The target is a catechol 2,3-dioxygenase-like lactoylglutathione lyase family enzyme from Actinomycetes.

Target sequence: MQVTGITANLSVPDIGAARDFYVDYLGLSVEAFNMGWVARYQSPDGQAVVQLVTRDATAPQDSVISIHVGDDIDEAYEEAKKRGFEIVHPLTTEAWGLRRFFVRAPDGNLINVTSHKDA

Starting nanobody binder, numbered sequentially along the chain: QVQLAESGGGLVQAGGSLRLSCAASGRDFIIAHMGWFRQAPGKERDFVAGISLEFGRTYYADSVKGRFTITRDNYKNTLYLQMDSLKPEDTAVYYCKGAYYDLSTPLYGEVWGQGTLVTVSS

Predicted starting complex, target first:
Amino acid sequence: MQVTGITANLSVPDIGAARDFYVDYLGLSVEAFNMGWVARYQSPDGQAVVQLVTRDATAPQDSVISIHVGDDIDEAYEEAKKRGFEIVHPLTTEAWGLRRFFVRAPDGNLINVTSHKDA
Amino acid sequence: QVQLAESGGGLVQAGGSLRLSCAASGRDFIIAHMGWFRQAPGKERDFVAGISLEFGRTYYADSVKGRFTITRDNYKNTLYLQMDSLKPEDTAVYYCKGAYYDLSTPLYGEVWGQGTLVTVSS
Repeated sequence: MQVTGITANLSVPDIGAARDFYVDYLGLSVEAFNMGWVARYQSPDGQAVVQLVTRDATAPQDSVISIHVGDDIDEAYEEAKKRGFEIVHPLTTEAWGLRRFFVRAPDGNLINVTSHKDA
Repeated sequence: QVQLAESGGGLVQAGGSLRLSCAASGRDFIIAHMGWFRQAPGKERDFVAGISLEFGRTYYADSVKGRFTITRDNYKNTLYLQMDSLKPEDTAVYYCKGAYYDLSTPLYGEVWGQGTLVTVSS
């Protein structure tokens, strides 16, 4: 299994207010999307990525990081099961190709493992 | 290209209901998030409700909590907004927005629909 990328999902009270730090100070200036409750910011070369997610009082964030394993995702899923890690969401193929599962780390963190490939 | 098409807008009396639909179409994309926004005359476009496929959650603006319900048909890539207990202040053009991953580039992107008008008369 080879991890090719990690996306941090950072809880913020307000995405607009957070831009001074993440966009202006850190230079994550490419806004790939902004849905109001989640926005994806990237460095100009696309190598550094964060997603800013607003905290809803009734729906806290489930996953802190997303792990990109590309074509290794079947192997990653079988190894997670073999090791006895808690599978919170089974390996699912999205409508035309993205595949993922959610596994809980022994420390309780929920990890989204995806078939994303990094360029 | 990913395209979004809204439908279901119209004229309704205060206290009434409408159901909006947003169909996503195109090739080689994964929808990560979809949502509804609205723009009243002379105002900015405001968030209404959203669904995250990535996080498995729904989100609502405070002004619509308990009155609006967002759902999605996974097989049809169609987003719905059930709007109940409508008020005159809900009058706006409603836009669907999607955040997607383009499998061919491969890059994330976003797309807006063209909007559907909802008018709530008193």

Every structure and outcome here is a model's prediction, not an experimental measurement.

## M34Q

Binder M34, in CDR1, only grazes target M35 and W37. Is the M34Q mutant predicted to strengthen or weaken binding?

It is predicted to strengthen it, and becomes the baseline. The glutamine stays just as peripheral, while binder Y59 gains a hydrogen bond to the backbone of target A57. The benefit may be indirect, since the local contacts do not explain it.

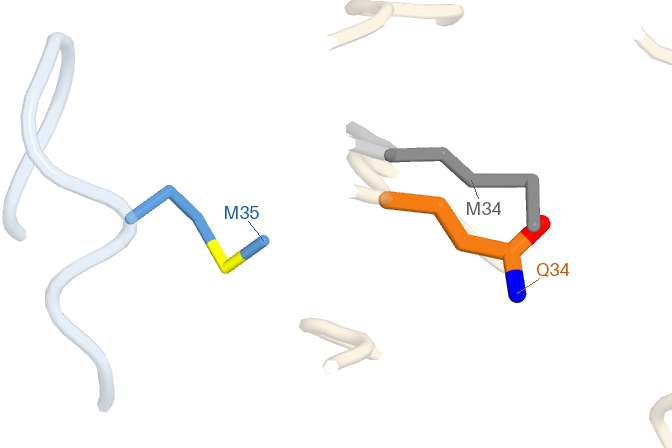
M34Q beside target M35, with the old side chain gray, the new one orange and the target blue. Only one of the repeated predictions is pictured each time, with dashes for its possible hydrogen bonds; the text goes by what most predictions agree on, which may be fewer bonds.

## A32Y+R57H+P106Q

Binder A32 has no steady contact, R57 forms a salt bridge with target D62, and P106 rests on target A119. Is A32Y+R57H+P106Q a gain, a loss or a wash?

A large predicted gain, and all three edits enter the baseline. Y32 lies against target W96 and L98 and hydrogen-bonds to target H116. H57 touches and hydrogen-bonds to target D62, while Q106 has no lasting contact. The tyrosine plausibly fills space that alanine left empty, though this mutant cannot separate the edits.

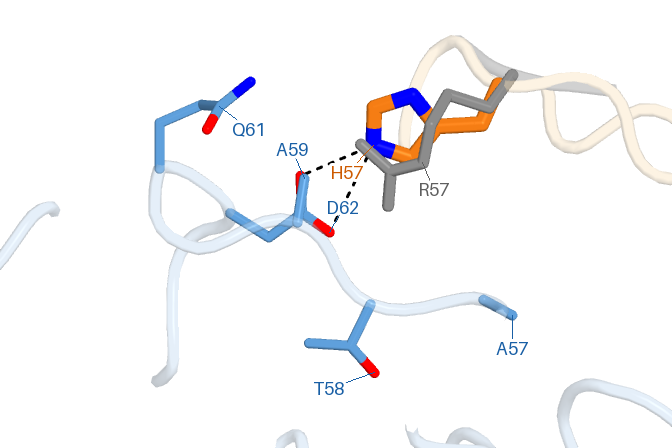
R57H with target A57, T58, A59, Q61 and D62.

## G35M+L53K+H57N

Binder G35 brushes target M35 and W37, L53 leans on target W96, and H57 hydrogen-bonds to target D62. Does G35M+L53K+H57N make a better, worse or equivalent binder?

A far worse one in the prediction, so the baseline stands. No reliable bound arrangement emerges. Crowding at the glycine or a charge replacing the hydrophobic leucine could contribute, but no single edit can be blamed.

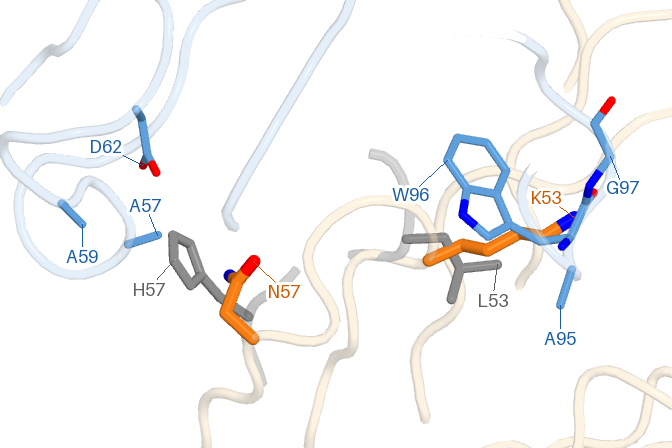
H57N and L53K overlaid on the baseline pose, near target A57, D62, A95 and W96.

## K97W

Binder K97, in CDR3, hydrogen-bonds to the backbone of target N34 and lies along target M35. Is K97W likely to hurt the interaction?

Yes, it is predicted to hurt it badly, and is dropped. The mutant cannot be placed on the target with confidence. The site probably suits a slender, flexible side chain with a hydrogen-bond donor at its tip, which a bulky indole mimics poorly.

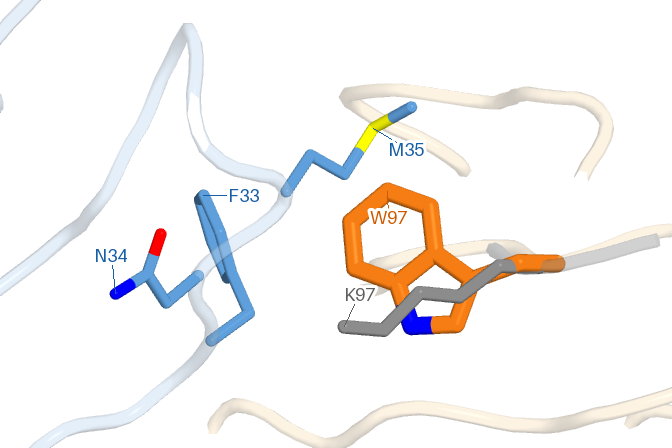
K97W with target F33, N34 and M35.

## Y101L

Binder Y101 sits against target H116. Could Y101L cost the binder some of its grip?

Yes, the modelled grip loosens, and tyrosine stays. Leucine still touches target H116, so contact alone seems insufficient. A flat aromatic ring may fit the histidine better than a branched aliphatic chain does.

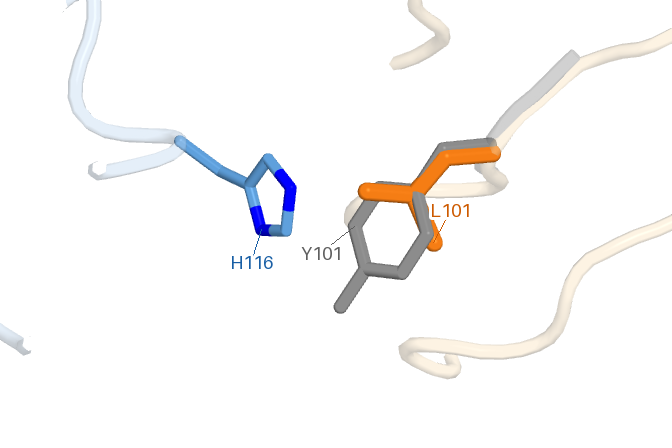
Y101L beside target H116.

## E54S

Binder E54, in CDR2, hydrogen-bonds to target Q51 and, through its own backbone, to target R100. Would you expect E54S to destabilise the complex?

Yes, the complex is predicted to be less stable, so the baseline keeps glutamate. Serine retains the backbone bond but loses the one to target Q51, probably because it is too short. Binder Y32 gains packing against target H116, but F55 leaves target N9 and H57 loses its hydrogen bond to target D62.

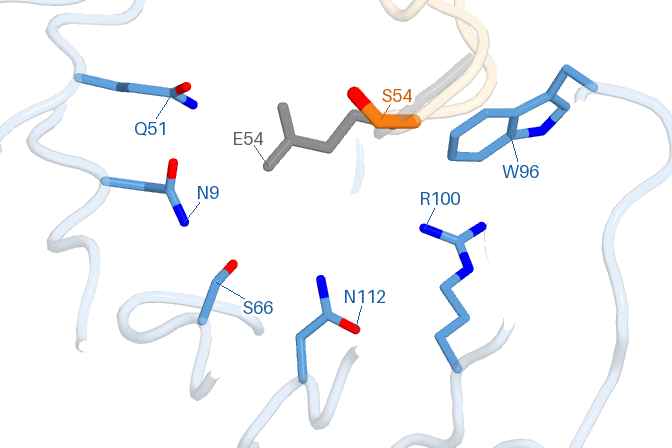
E54S among target N9, Q51, W96 and R100.

## Y32F

Binder Y32 nestles against target W96 and L98 and hydrogen-bonds to target H116. Is Y32F predicted to strengthen or weaken binding?

It is predicted to weaken it greatly, and is not kept. Phenylalanine preserves both packing contacts but cannot make the hydrogen bond. Since only the hydroxyl is removed, its bond to target H116 appears to be an important part of what tyrosine offers here.

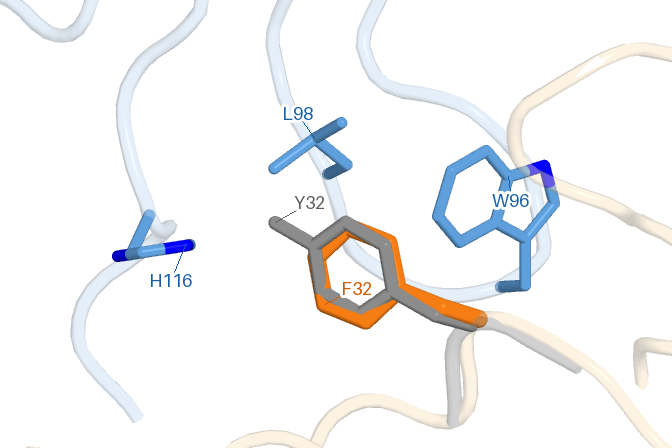
Y32F with target W96, L98 and H116.

## G50L+G98D+Y108R

Binder G50 and G98 lightly touch target W37 and M35, respectively, while Y108 presses on target F33 and R40. A quick check on G50L+G98D+Y108R: gain, loss or wash?

A large predicted loss, leaving the baseline unchanged. There is no trustworthy pose to inspect. The new arginine might be repelled by target R40, and the glycine sites may lack room for these side chains, but the effects cannot be told apart.

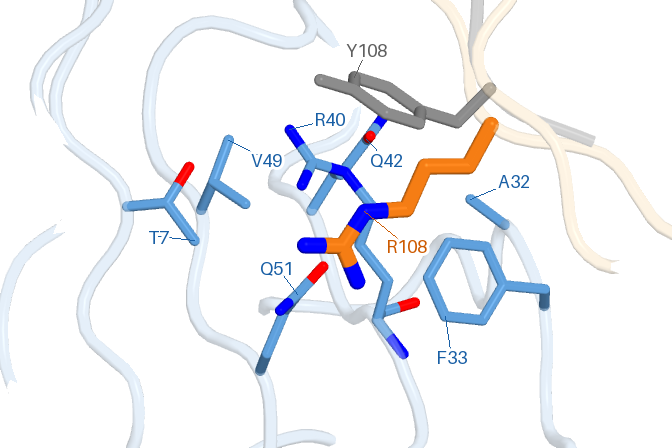
Y108R overlaid on the baseline pose, near target F33, R40, Q42 and Q51.

## E54A+G109S+E110D

Binder E54 bonds to target Q51 and R100, and G109 skims target A32 and F33. Binder E110 touches target F33 and hydrogen-bonds to the backbone of target N34. Is E54A+G109S+E110D better, worse or equivalent?

It is computed to be a far worse binder and is set aside. Its placement on the target is uncertain. Alanine cannot bond to target Q51, echoing E54S, and aspartate may fall short of target N34, though each edit's share is unknown.

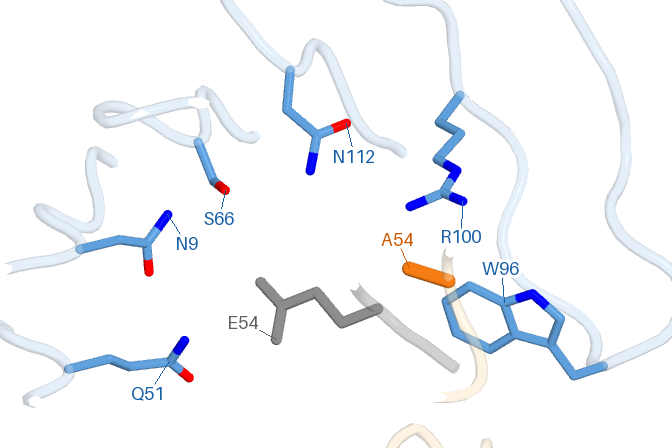
E54A overlaid on the baseline pose, near target N9, Q51, W96 and R100.

## H33K+L53F+L103S

Binder H33 sits among target F33, M35, W37 and V38. Binder L53 meets target W96, and L103 meets target H116 and A119. Could you say whether H33K+L53F+L103S is likely to hurt the interaction?

Yes, the predicted harm is severe, and the baseline holds. K33 and F53 keep the same neighbours, but S103 loses steady contact and the pose shifts. Binder I30 leaves target H116, Y32 leaves target L98, and E54 loses its bond to target Q51. A charge in a hydrophobic patch and the missing leucine at 103 are both plausible causes.

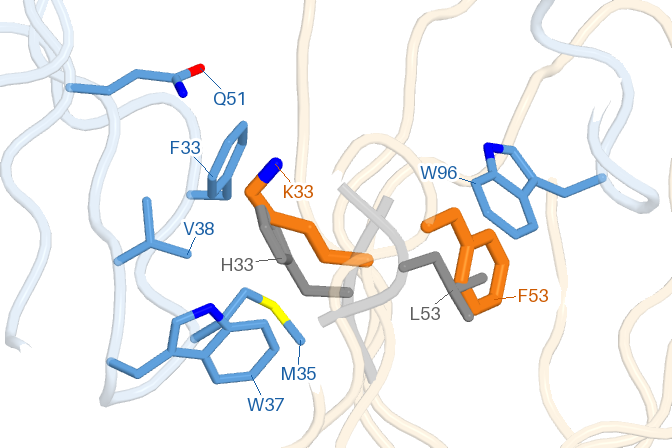
H33K and L53F with target F33, M35, W37, V38 and W96.

## E54K+K97G+G98S

Binder E54 bonds to target Q51 and R100. Binder K97 holds the backbone of target N34 and lies along target M35, which binder G98 just reaches. Could E54K+K97G+G98S loosen the grip?

Yes, the predicted grip loosens sharply, and no edit is retained. No dependable complex is modelled. E54 and K97 each proved sensitive when replaced alone, so losing both side chains is a likely explanation.

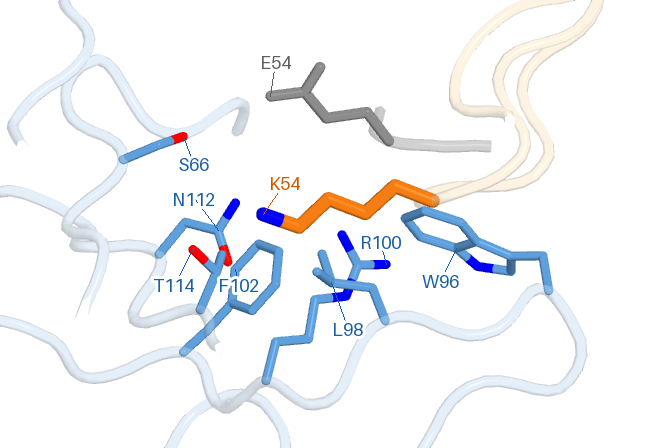
E54K overlaid on the baseline pose, near target S66, W96, L98 and R100.

## D28S+H57R+S104R

Binder D28 and S104 have no regular target partner, while H57 touches and hydrogen-bonds to target D62. Would you expect D28S+H57R+S104R to destabilise the complex?

No, the complex is predicted to be more stable, and this mutant becomes the baseline. R57 restores the salt bridge with target D62 and hydrogen-bonds to the backbone of target A57. S28 and R104 make no steady contact. The arginine's bonds may explain the gain, but all three edits also make the binder more positive, which could suit this acidic target.

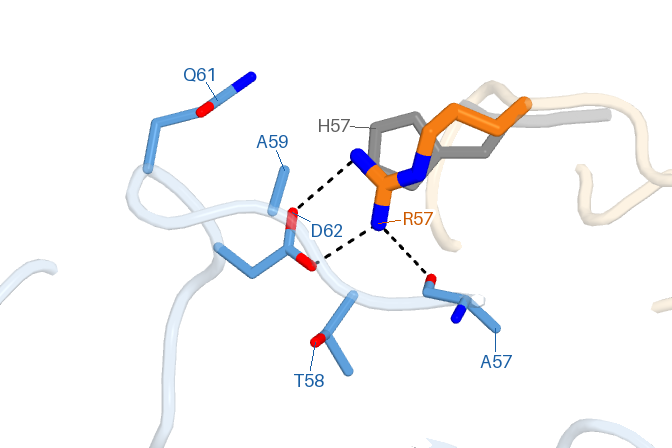
H57R with target A57, T58, A59, Q61 and D62.

## Q34L+A99G+Y101F

Binder Q34 grazes target M35 and W37, A99 tucks against target F33 and M35, and Y101 rests on target H116. Is Q34L+A99G+Y101F predicted to strengthen or weaken binding?

It is predicted to weaken it greatly, so the baseline stays. L34 and F101 keep similar contacts, but G99 hardly reaches its neighbours. Binder E110 now lies near the like-charged target E31, R57 loses its bond to target A57, and N74 parts from target W96. Removing alanine's methyl may leave a gap, although the other edits could matter too.

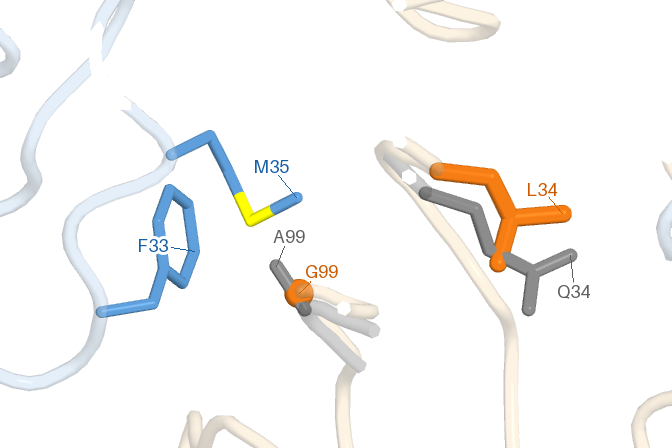
A99G and Q34L with target F33 and M35.

## A99F

Binder A99 fits against target F33 and M35. Is A99F a gain, a loss or a wash?

A large predicted loss, so alanine remains. The ring meets target F33 and R40 but leaves target M35. Binder R57 trades its bond to target A57 for contacts with target A59 and P60, Y32 leaves target W96, and E54 loses its bond to target Q51. The ring is probably too big to fit without disturbing the other loops' contacts.

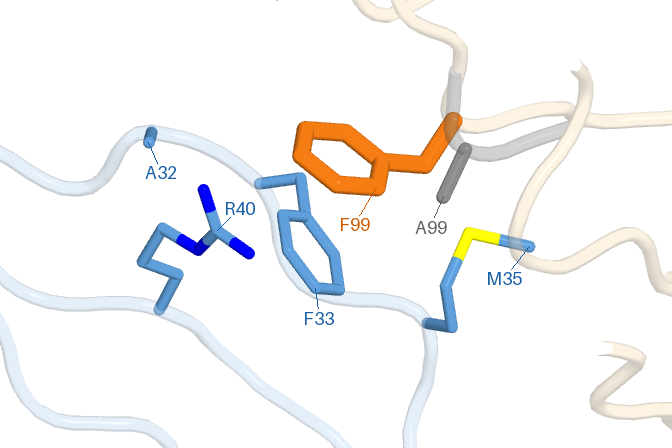
A99F among target A32, F33, M35 and R40.

## Y101T

Binder Y101 lies against target H116. Does Y101T give a better, worse or equivalent binder?

A worse one by prediction, and it is not adopted. Threonine still contacts target H116, while binder I30 exchanges target A119 for target G97. As with leucine, a smaller, non-aromatic side chain seems a poorer partner for the histidine.

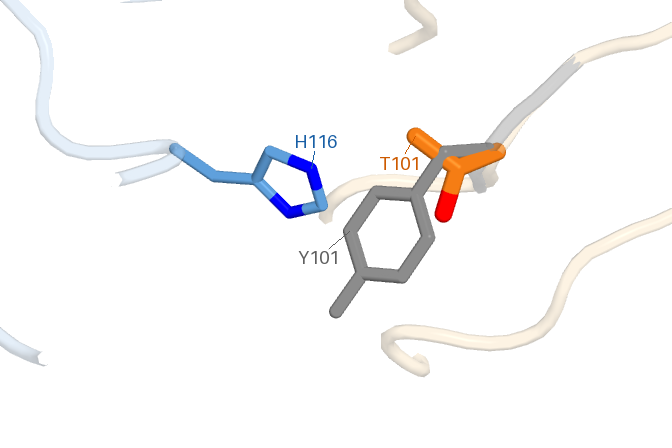
Y101T beside target H116.

## G50S+I51N+K97T

Binder G50 and I51 only brush target W37, while K97 bonds to the backbone of target N34 and touches target M35. Is G50S+I51N+K97T likely to hurt the interaction?

Yes, it is predicted to hurt it badly, and the baseline is kept. S50 touches and hydrogen-bonds to target W37, N51 has no steady contact, and T97 keeps target M35 but loses the backbone bond. Binder R57 also loses its bond to target A57, and N74 leaves target W96. The missing lysine bond would fit the other mutants at 97, though a polar residue at 51 might also unsettle the binder's own packing.

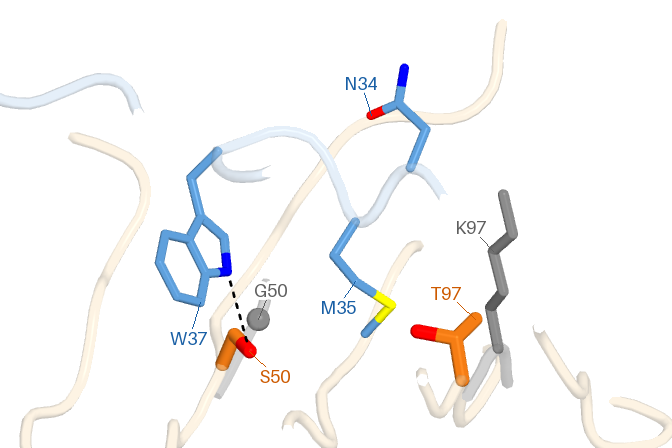
K97T and G50S with target N34, M35 and W37.

## What does this target want from a binder?

The best design is the baseline reached with D28S+H57R+S104R. It differs from the start by D28S+A32Y+M34Q+S104R+P106Q, with position 57 back at arginine. It is predicted to bind far better than the start, with a confidently modelled interface.

Final sequence: QVQLAESGGGLVQAGGSLRLSCAASGRSFIIYHQGWFRQAPGKERDFVAGISLEFGRTYYADSVKGRFTITRDNYKNTLYLQMDSLKPEDTAVYYCKGAYYDLRTQLYGEVWGQGTLVTVSS

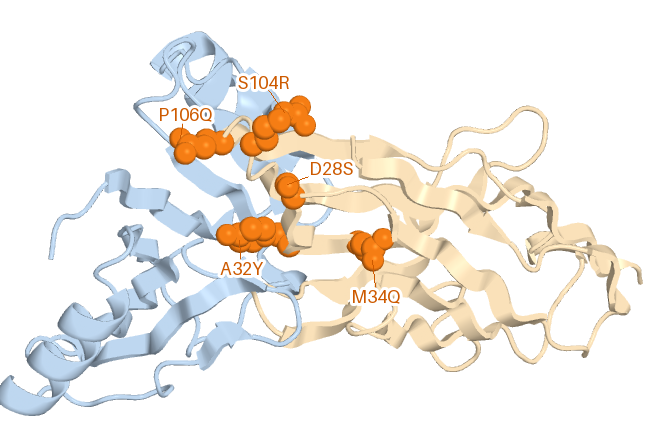
The final complex, with the target pale blue, the binder pale orange and side chains that differ from the start as orange spheres.

The predictions favor covering two largely hydrophobic patches. Target F33, M35, W37 and V38 are met by binder H33, F37, F47, F55, Y59, A99 and Y108. Target W96, L98 and H116 are met by binder I30, Y32, L53, Y101 and L103. Single edits support tyrosine with its hydroxyl at binder position 32, a small side chain such as alanine at 99, and tyrosine over leucine or threonine at 101.

They also favor long polar side chains that reach specific partners: binder E54 for target Q51, and binder K97 for the backbone of target N34. Glutamine is preferred to methionine at binder position 34, for unclear reasons. Binder R57 facing target D62, binder E110 facing target N34, and a more positive surface have support only from combined edits.

The predictions argue against bulky rings at binder positions 97 and 99, shortening E54, and removing the Y32 hydroxyl. Less certainly, they discourage new charges against the hydrophobic patches and large side chains at binder G35 and G50.